The starting design is an 83-residue minibinder that lays its second and third helices against a replication initiator A N-terminal domain-containing protein from Bacillota.

Target sequence: MDERFSKLSVEAKLLYGLMLDRMGLSRTNGLIDSLNRVYIYFTLDEVMECFHCAREKANKLIAELDARGIGLIETKRQRMGKPNIIYVKDFSSCG

Starting binder: MFEEAERLIEEAQEGSGGLPSLSRLFRVALRYFRRLVRRMDEEMENPDDPREQRRRMEFRMDLFLDILLEIRRLAREERRRRQ

On binder helix 2, Leu25, Val28, Ala29 and Tyr32 gather around the target's Leu14, while Arg35 and Arg39 form salt bridges with its Asp21. On helix 3, Phe59 sits among the target's Met1, Tyr16, Leu20 and Phe91, and Leu63, Asp66, Ile67 and Glu70 cover the region around its Val10 and Lys13.

All structures and binding outcomes here are computed, and none has been measured. Each variant is built on, and compared with, the best design so far, called the incumbent.

## Variant 1: V28H and L65I

Val28, on helix 2, rests against the target's Leu14 and Cys50; Leu65, on helix 3, has no steady contact. Honestly, this mutant looks like a big step backward in the prediction. His28 hydrogen-bonds to the backbone of target Cys50 but leaves Leu14, as do the binder's Ala29 and Tyr32. A larger, polar ring may disturb this hydrophobic cluster, though L65I could also contribute.

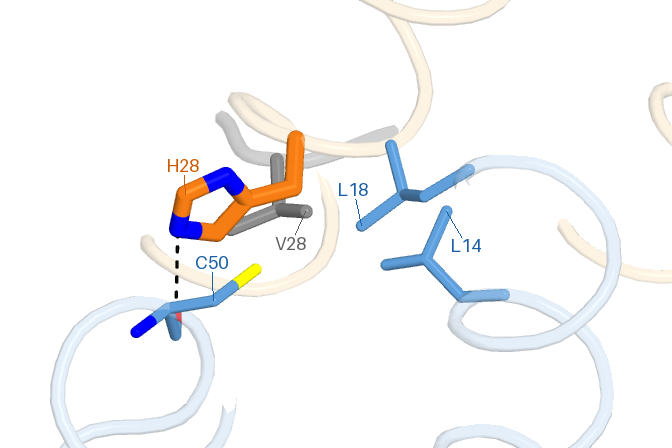
V28H beside target Leu14, Leu18 and Cys50, with the old side chain gray, the new one orange and the target's residues blue. In every panel, a dashed line is a polar contact in that particular model; the text counts only contacts that most of the models share.

## Variant 2: E70K

Glu70, on helix 3, lies against the target's Val10. Our model estimates that E70K diminishes binding. Lys70 keeps that contact but puts a positive charge near the target's Lys13, and repulsion is a likely cost.

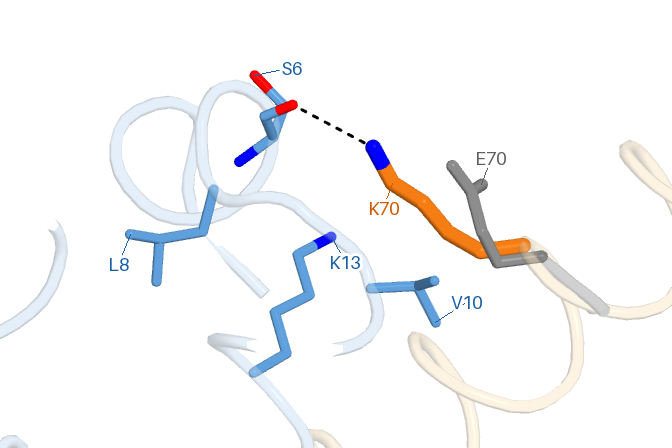
E70K with target Val10 and Lys13.

## Variant 3: E70L

The same glutamate beside target Val10 becomes a branched hydrophobic residue. Judged against the incumbent, E70L is predicted to bind far more weakly. No reliable binding arrangement emerges, so there are no new contacts to read. Touching a valine apparently does not make this a hydrophobic site.

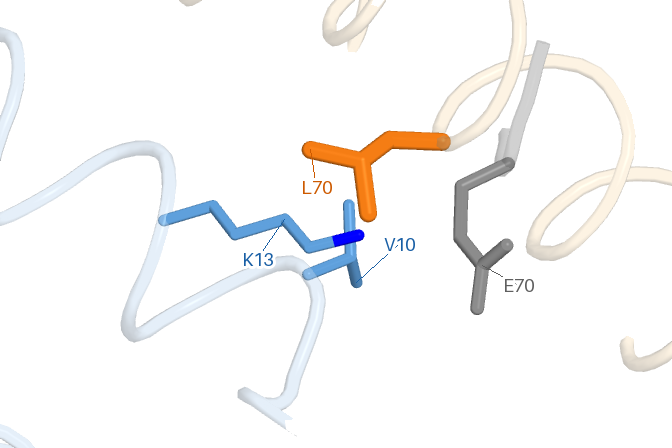
E70L laid onto the incumbent's pose, with target Val10 and Lys13.

## Variant 4: L25M and R39P

On helix 2, Leu25 nestles among the target's Val10, Leu14 and Phe51, and Arg39 pairs with its Asp21. With these changes, the binder is expected to bind much less tightly, and it cannot be placed with confidence. Proline removes the charge and lacks the backbone NH a helix needs, making it a natural suspect, but the methionine is never tested alone.

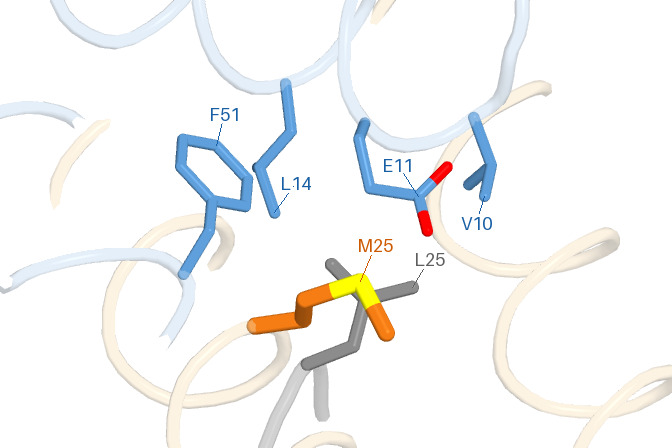
L25M with target Val10, Glu11, Leu14 and Phe51.

## Variant 5: A29D and R56S

Ala29, on helix 2, touches the target's Leu14; Arg56, on helix 3, sits near the like-charged target Arg27. The modelled mutant looks like a major setback, with no trustworthy docking position. The cost of pressing a carboxylate against leucine may outweigh any relief from removing the arginine.

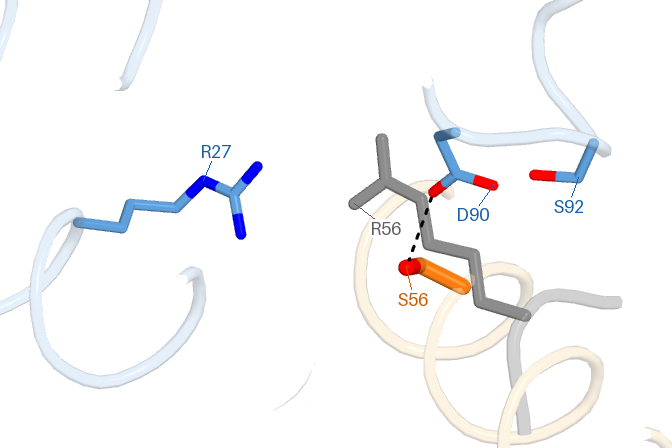
R56S with target Arg27, Asp90 and Ser92.

## Variant 6: R31K and F59L

Arg31, on helix 2, only grazes the target's Cys50, while Phe59 spans its Met1, Tyr16, Leu20 and Phe91. Our model estimates that the pair weakens binding. Lys31 has no steady contact, and Leu59 retains only target Phe91. Leucine is probably too small for this broad patch, although the two changes are not separated.

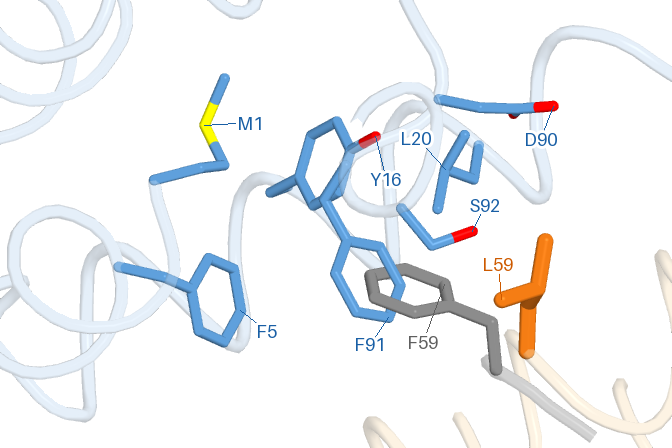
F59L with target Met1, Tyr16, Leu20 and Phe91.

## Variant 7: E70M

Glu70, still resting on target Val10, becomes a flexible nonpolar residue. Against the incumbent, E70M brings a large drop in predicted binding, and its placement is uncertain. Both hydrophobic replacements fare worse than lysine, suggesting that this position needs a polar side chain.

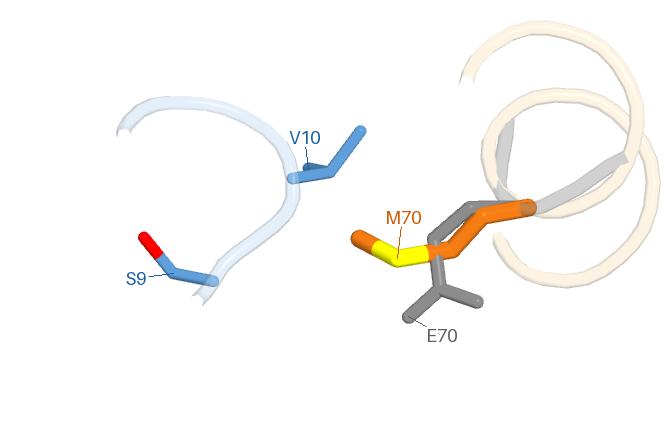
E70M laid onto the incumbent's pose, with target Ser9 and Val10.

## Variant 8: E70D

Here the glutamate against target Val10 keeps its charge and loses a methylene. With E70D, the binder is expected to bind more tightly. Asp70 stays on Val10 and forms a salt bridge with target Lys13, while the binder's Leu74 also reaches Val10. The shorter acid may position its charge better and let the helix settle closer. This variant becomes the incumbent.

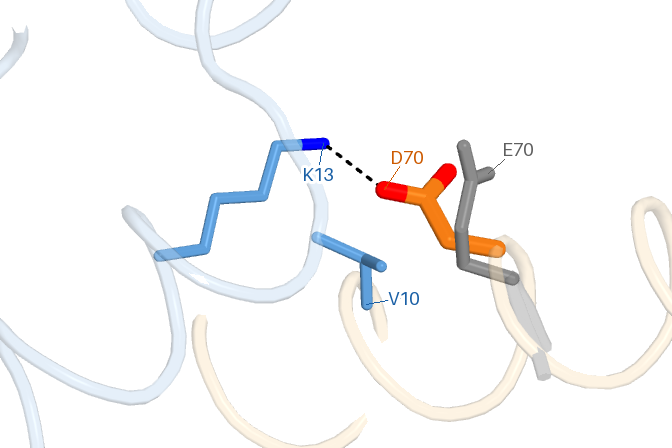
E70D with target Val10 and Lys13.

## Variant 9: R60W and D66E

On the incumbent's helix 3, Arg60 leans on target Leu20, and Asp66 touches target Met1 and pairs with Lys13. Honestly, the prediction makes this mutant look much worse. Yet Trp60 and Glu66 keep those contacts, and Glu66 adds a hydrogen bond to target Ser6. The binder's Leu25 leaves target Glu11, but the contacts do not explain so large a loss.

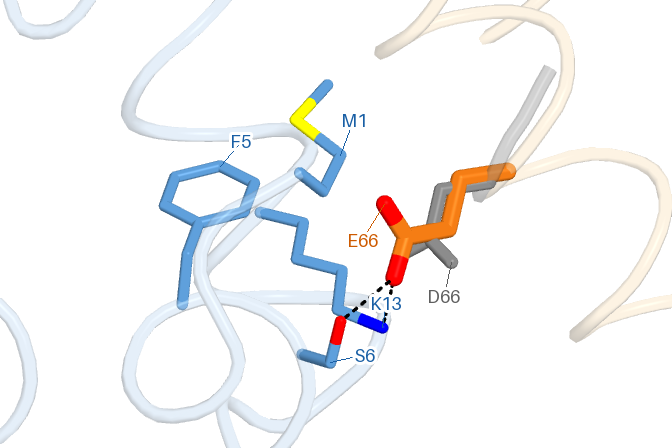
D66E with target Met1, Phe5, Ser6 and Lys13.

## Variant 10: Y32P and D70E

Tyr32 covers the target's Leu14 and Gly17; Asp70 contacts its Val10 and Lys13. Our model estimates that these changes sharply diminish binding. Pro32 touches target Leu18 and Asp21 instead, and the binder's Leu74 loses Val10, although Glu70 keeps the salt bridge. Losing the ring and straining helix 2 plausibly add to the cost of undoing E70D.

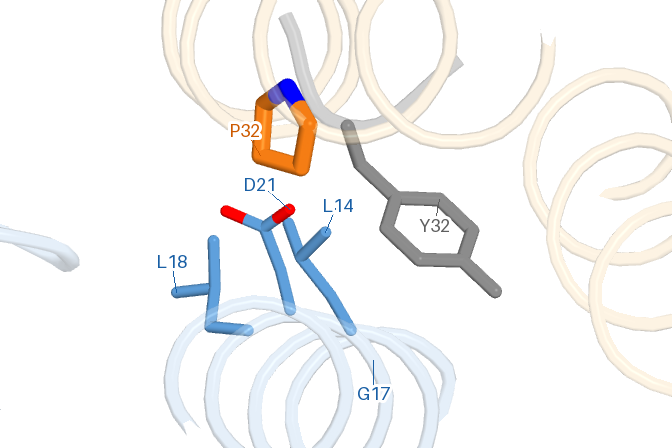
Y32P with target Leu14, Gly17, Leu18 and Asp21.

## Variant 11: R35K

Arg35, on helix 2, lies against target Asp21 and forms a salt bridge with it. Judged against the incumbent, R35K leaves predicted binding about the same. Lys35 still touches Asp21 without the bridge, perhaps tolerated because the binder's Arg39 also pairs with that acid. The incumbent stays.

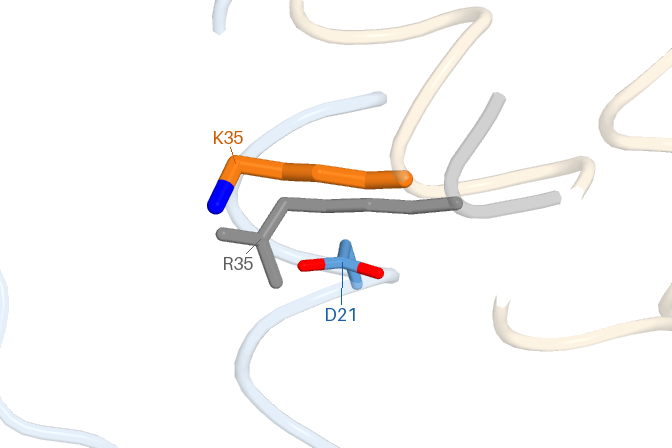
R35K with target Asp21.

## Variant 12: Y32F and Q53T

Tyr32 lies over the target's Leu14 and Gly17, while Gln53, on helix 3, has no steady contact. With both changes, the binder is expected to bind more tightly. Phe32 keeps the same partners and Thr53 stays off the target, but the binder's Arg55 gains a salt bridge with target Asp90. Dropping the hydroxyl may suit a nonpolar surface, or threonine may subtly adjust helix 3; neither can take sole credit. Both join E70D in the new incumbent.

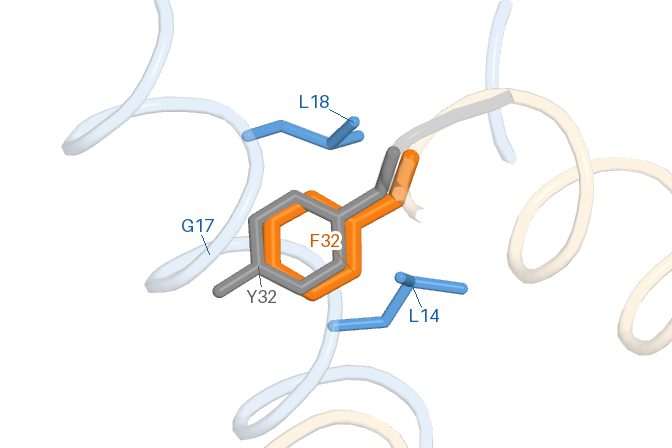
Y32F with target Leu14, Gly17 and Leu18.

## Variant 13: R60L

Arg60 now rests on target Leu20 and hydrogen-bonds to its backbone, close to the like-charged target Arg27. In the model, R60L looks like a step backward. Leu60 touches target Gly17 and Leu20 but cannot make the hydrogen bond. Arginine's long, polar reach seems to be worth more than the repulsion costs.

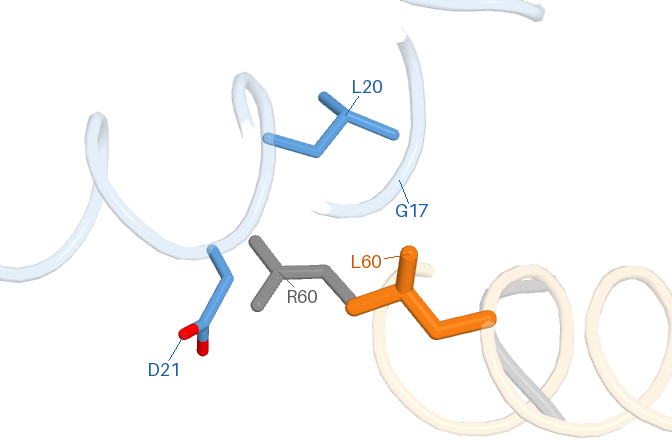
R60L with target Gly17, Leu20 and Asp21.

## Variant 14: L63V

Leu63, midway along helix 3, sits against the target's Phe5 and Lys13. Our model estimates that L63V reduces binding. Val63 keeps Phe5 but trades Lys13 for target Tyr16, and the binder's Phe59 slips off Phe5. Shorter and less favorable in a helix, valine probably fills this space less well.

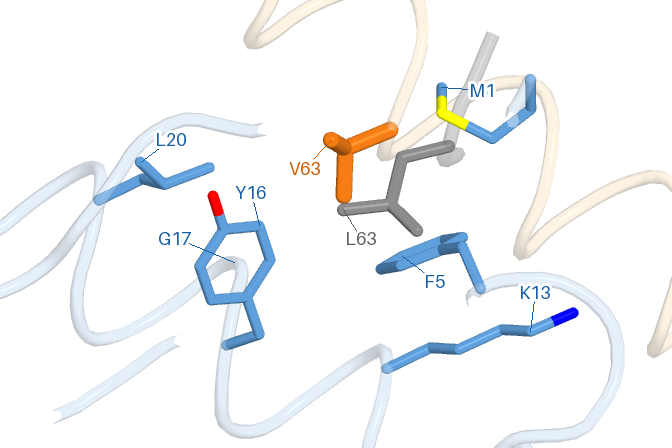
L63V with target Phe5, Lys13 and Tyr16.

## Variant 15: R39M and F59Y

Arg39 pairs with target Asp21, and Phe59 contacts target Met1, Phe5, Tyr16, Leu20 and Phe91. Compared with the incumbent, this variant is predicted to bind less well. Met39 has no steady contact. Tyr59 hydrogen-bonds to target Tyr16 and the Phe91 backbone but leaves Met1 and Phe5. The new bonds apparently do not repay the lost salt bridge and hydrophobic contacts, though either change could be responsible.

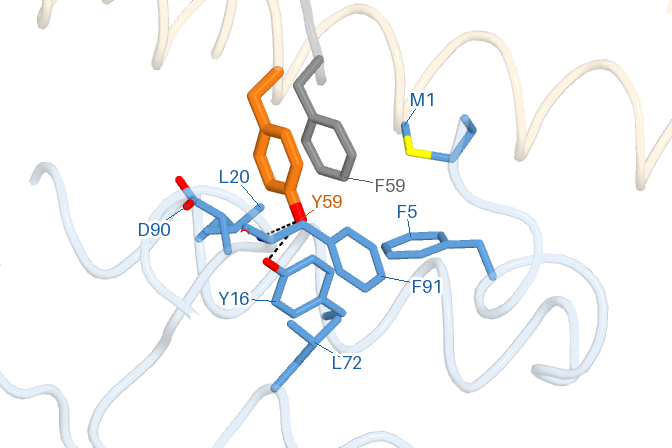
F59Y with target Met1, Phe5, Tyr16, Leu20 and Phe91.

## Variant 16: R55K

Arg55, on helix 3, forms a salt bridge with target Asp90 and a hydrogen bond with target Ser92. With R55K, the binder is expected to bind about as tightly. Lys55 merely brushes target Ser92 and Gly95, but the binder's Arg60 takes up a bridge to Asp90, which may compensate. The incumbent stays.

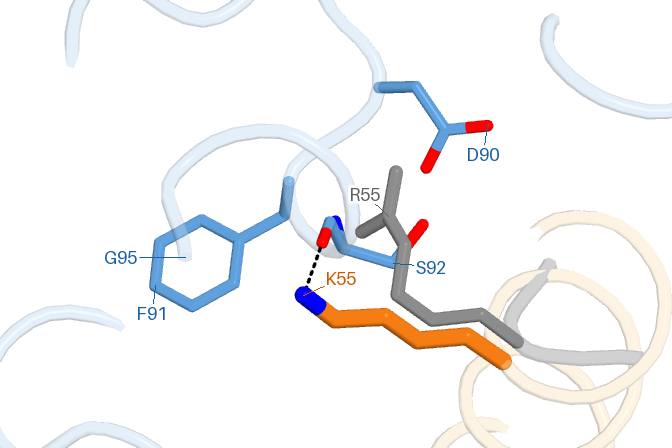
R55K with target Asp90, Phe91, Ser92 and Gly95.

## What the target asks for

The best design is variant 12, carrying Y32F, Q53T and E70D. It has a confidently modelled interface and is predicted to bind better than the start.

Final binder: MFEEAERLIEEAQEGSGGLPSLSRLFRVALRFFRRLVRRMDEEMENPDDPRETRRRMEFRMDLFLDILLDIRRLAREERRRRQ

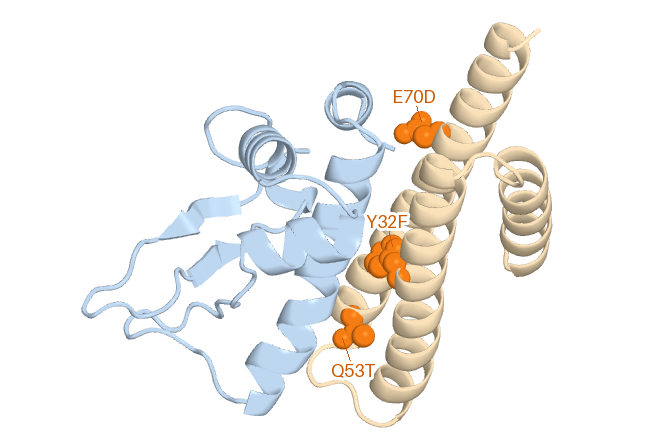
The final complex, with the target pale blue, the binder pale orange and the side chains that differ from the start as orange spheres.

The predictions favor a nonpolar face on helix 2, with Leu25, Val28 and Phe32 covering the target's Val10, Phe51, Leu14 and Gly17. On helix 3, they favor Phe59 in the patch around target Tyr16 and Phe91, a full-length leucine at 63, and Ile67 retained, though untested, against target Val10 and Leu14.

Around this core, they favor short acids at binder positions 66 and 70 facing target Lys13, Arg60 reaching the target's Leu20 backbone, and positive charge at 35 and 39 near its Asp21. Lysine serves about as well as arginine at 35 and 55. The preferences at 60, 63 and 70 are the firmest, since they rest on single changes.

The predictions argue against hydrophobic or positive residues at 70, valine at 63 and leucine at 60. More tentatively, from paired changes, they discourage proline in helix 2, polar or charged groups at 28 and 29, and replacing Phe59 with leucine or tyrosine.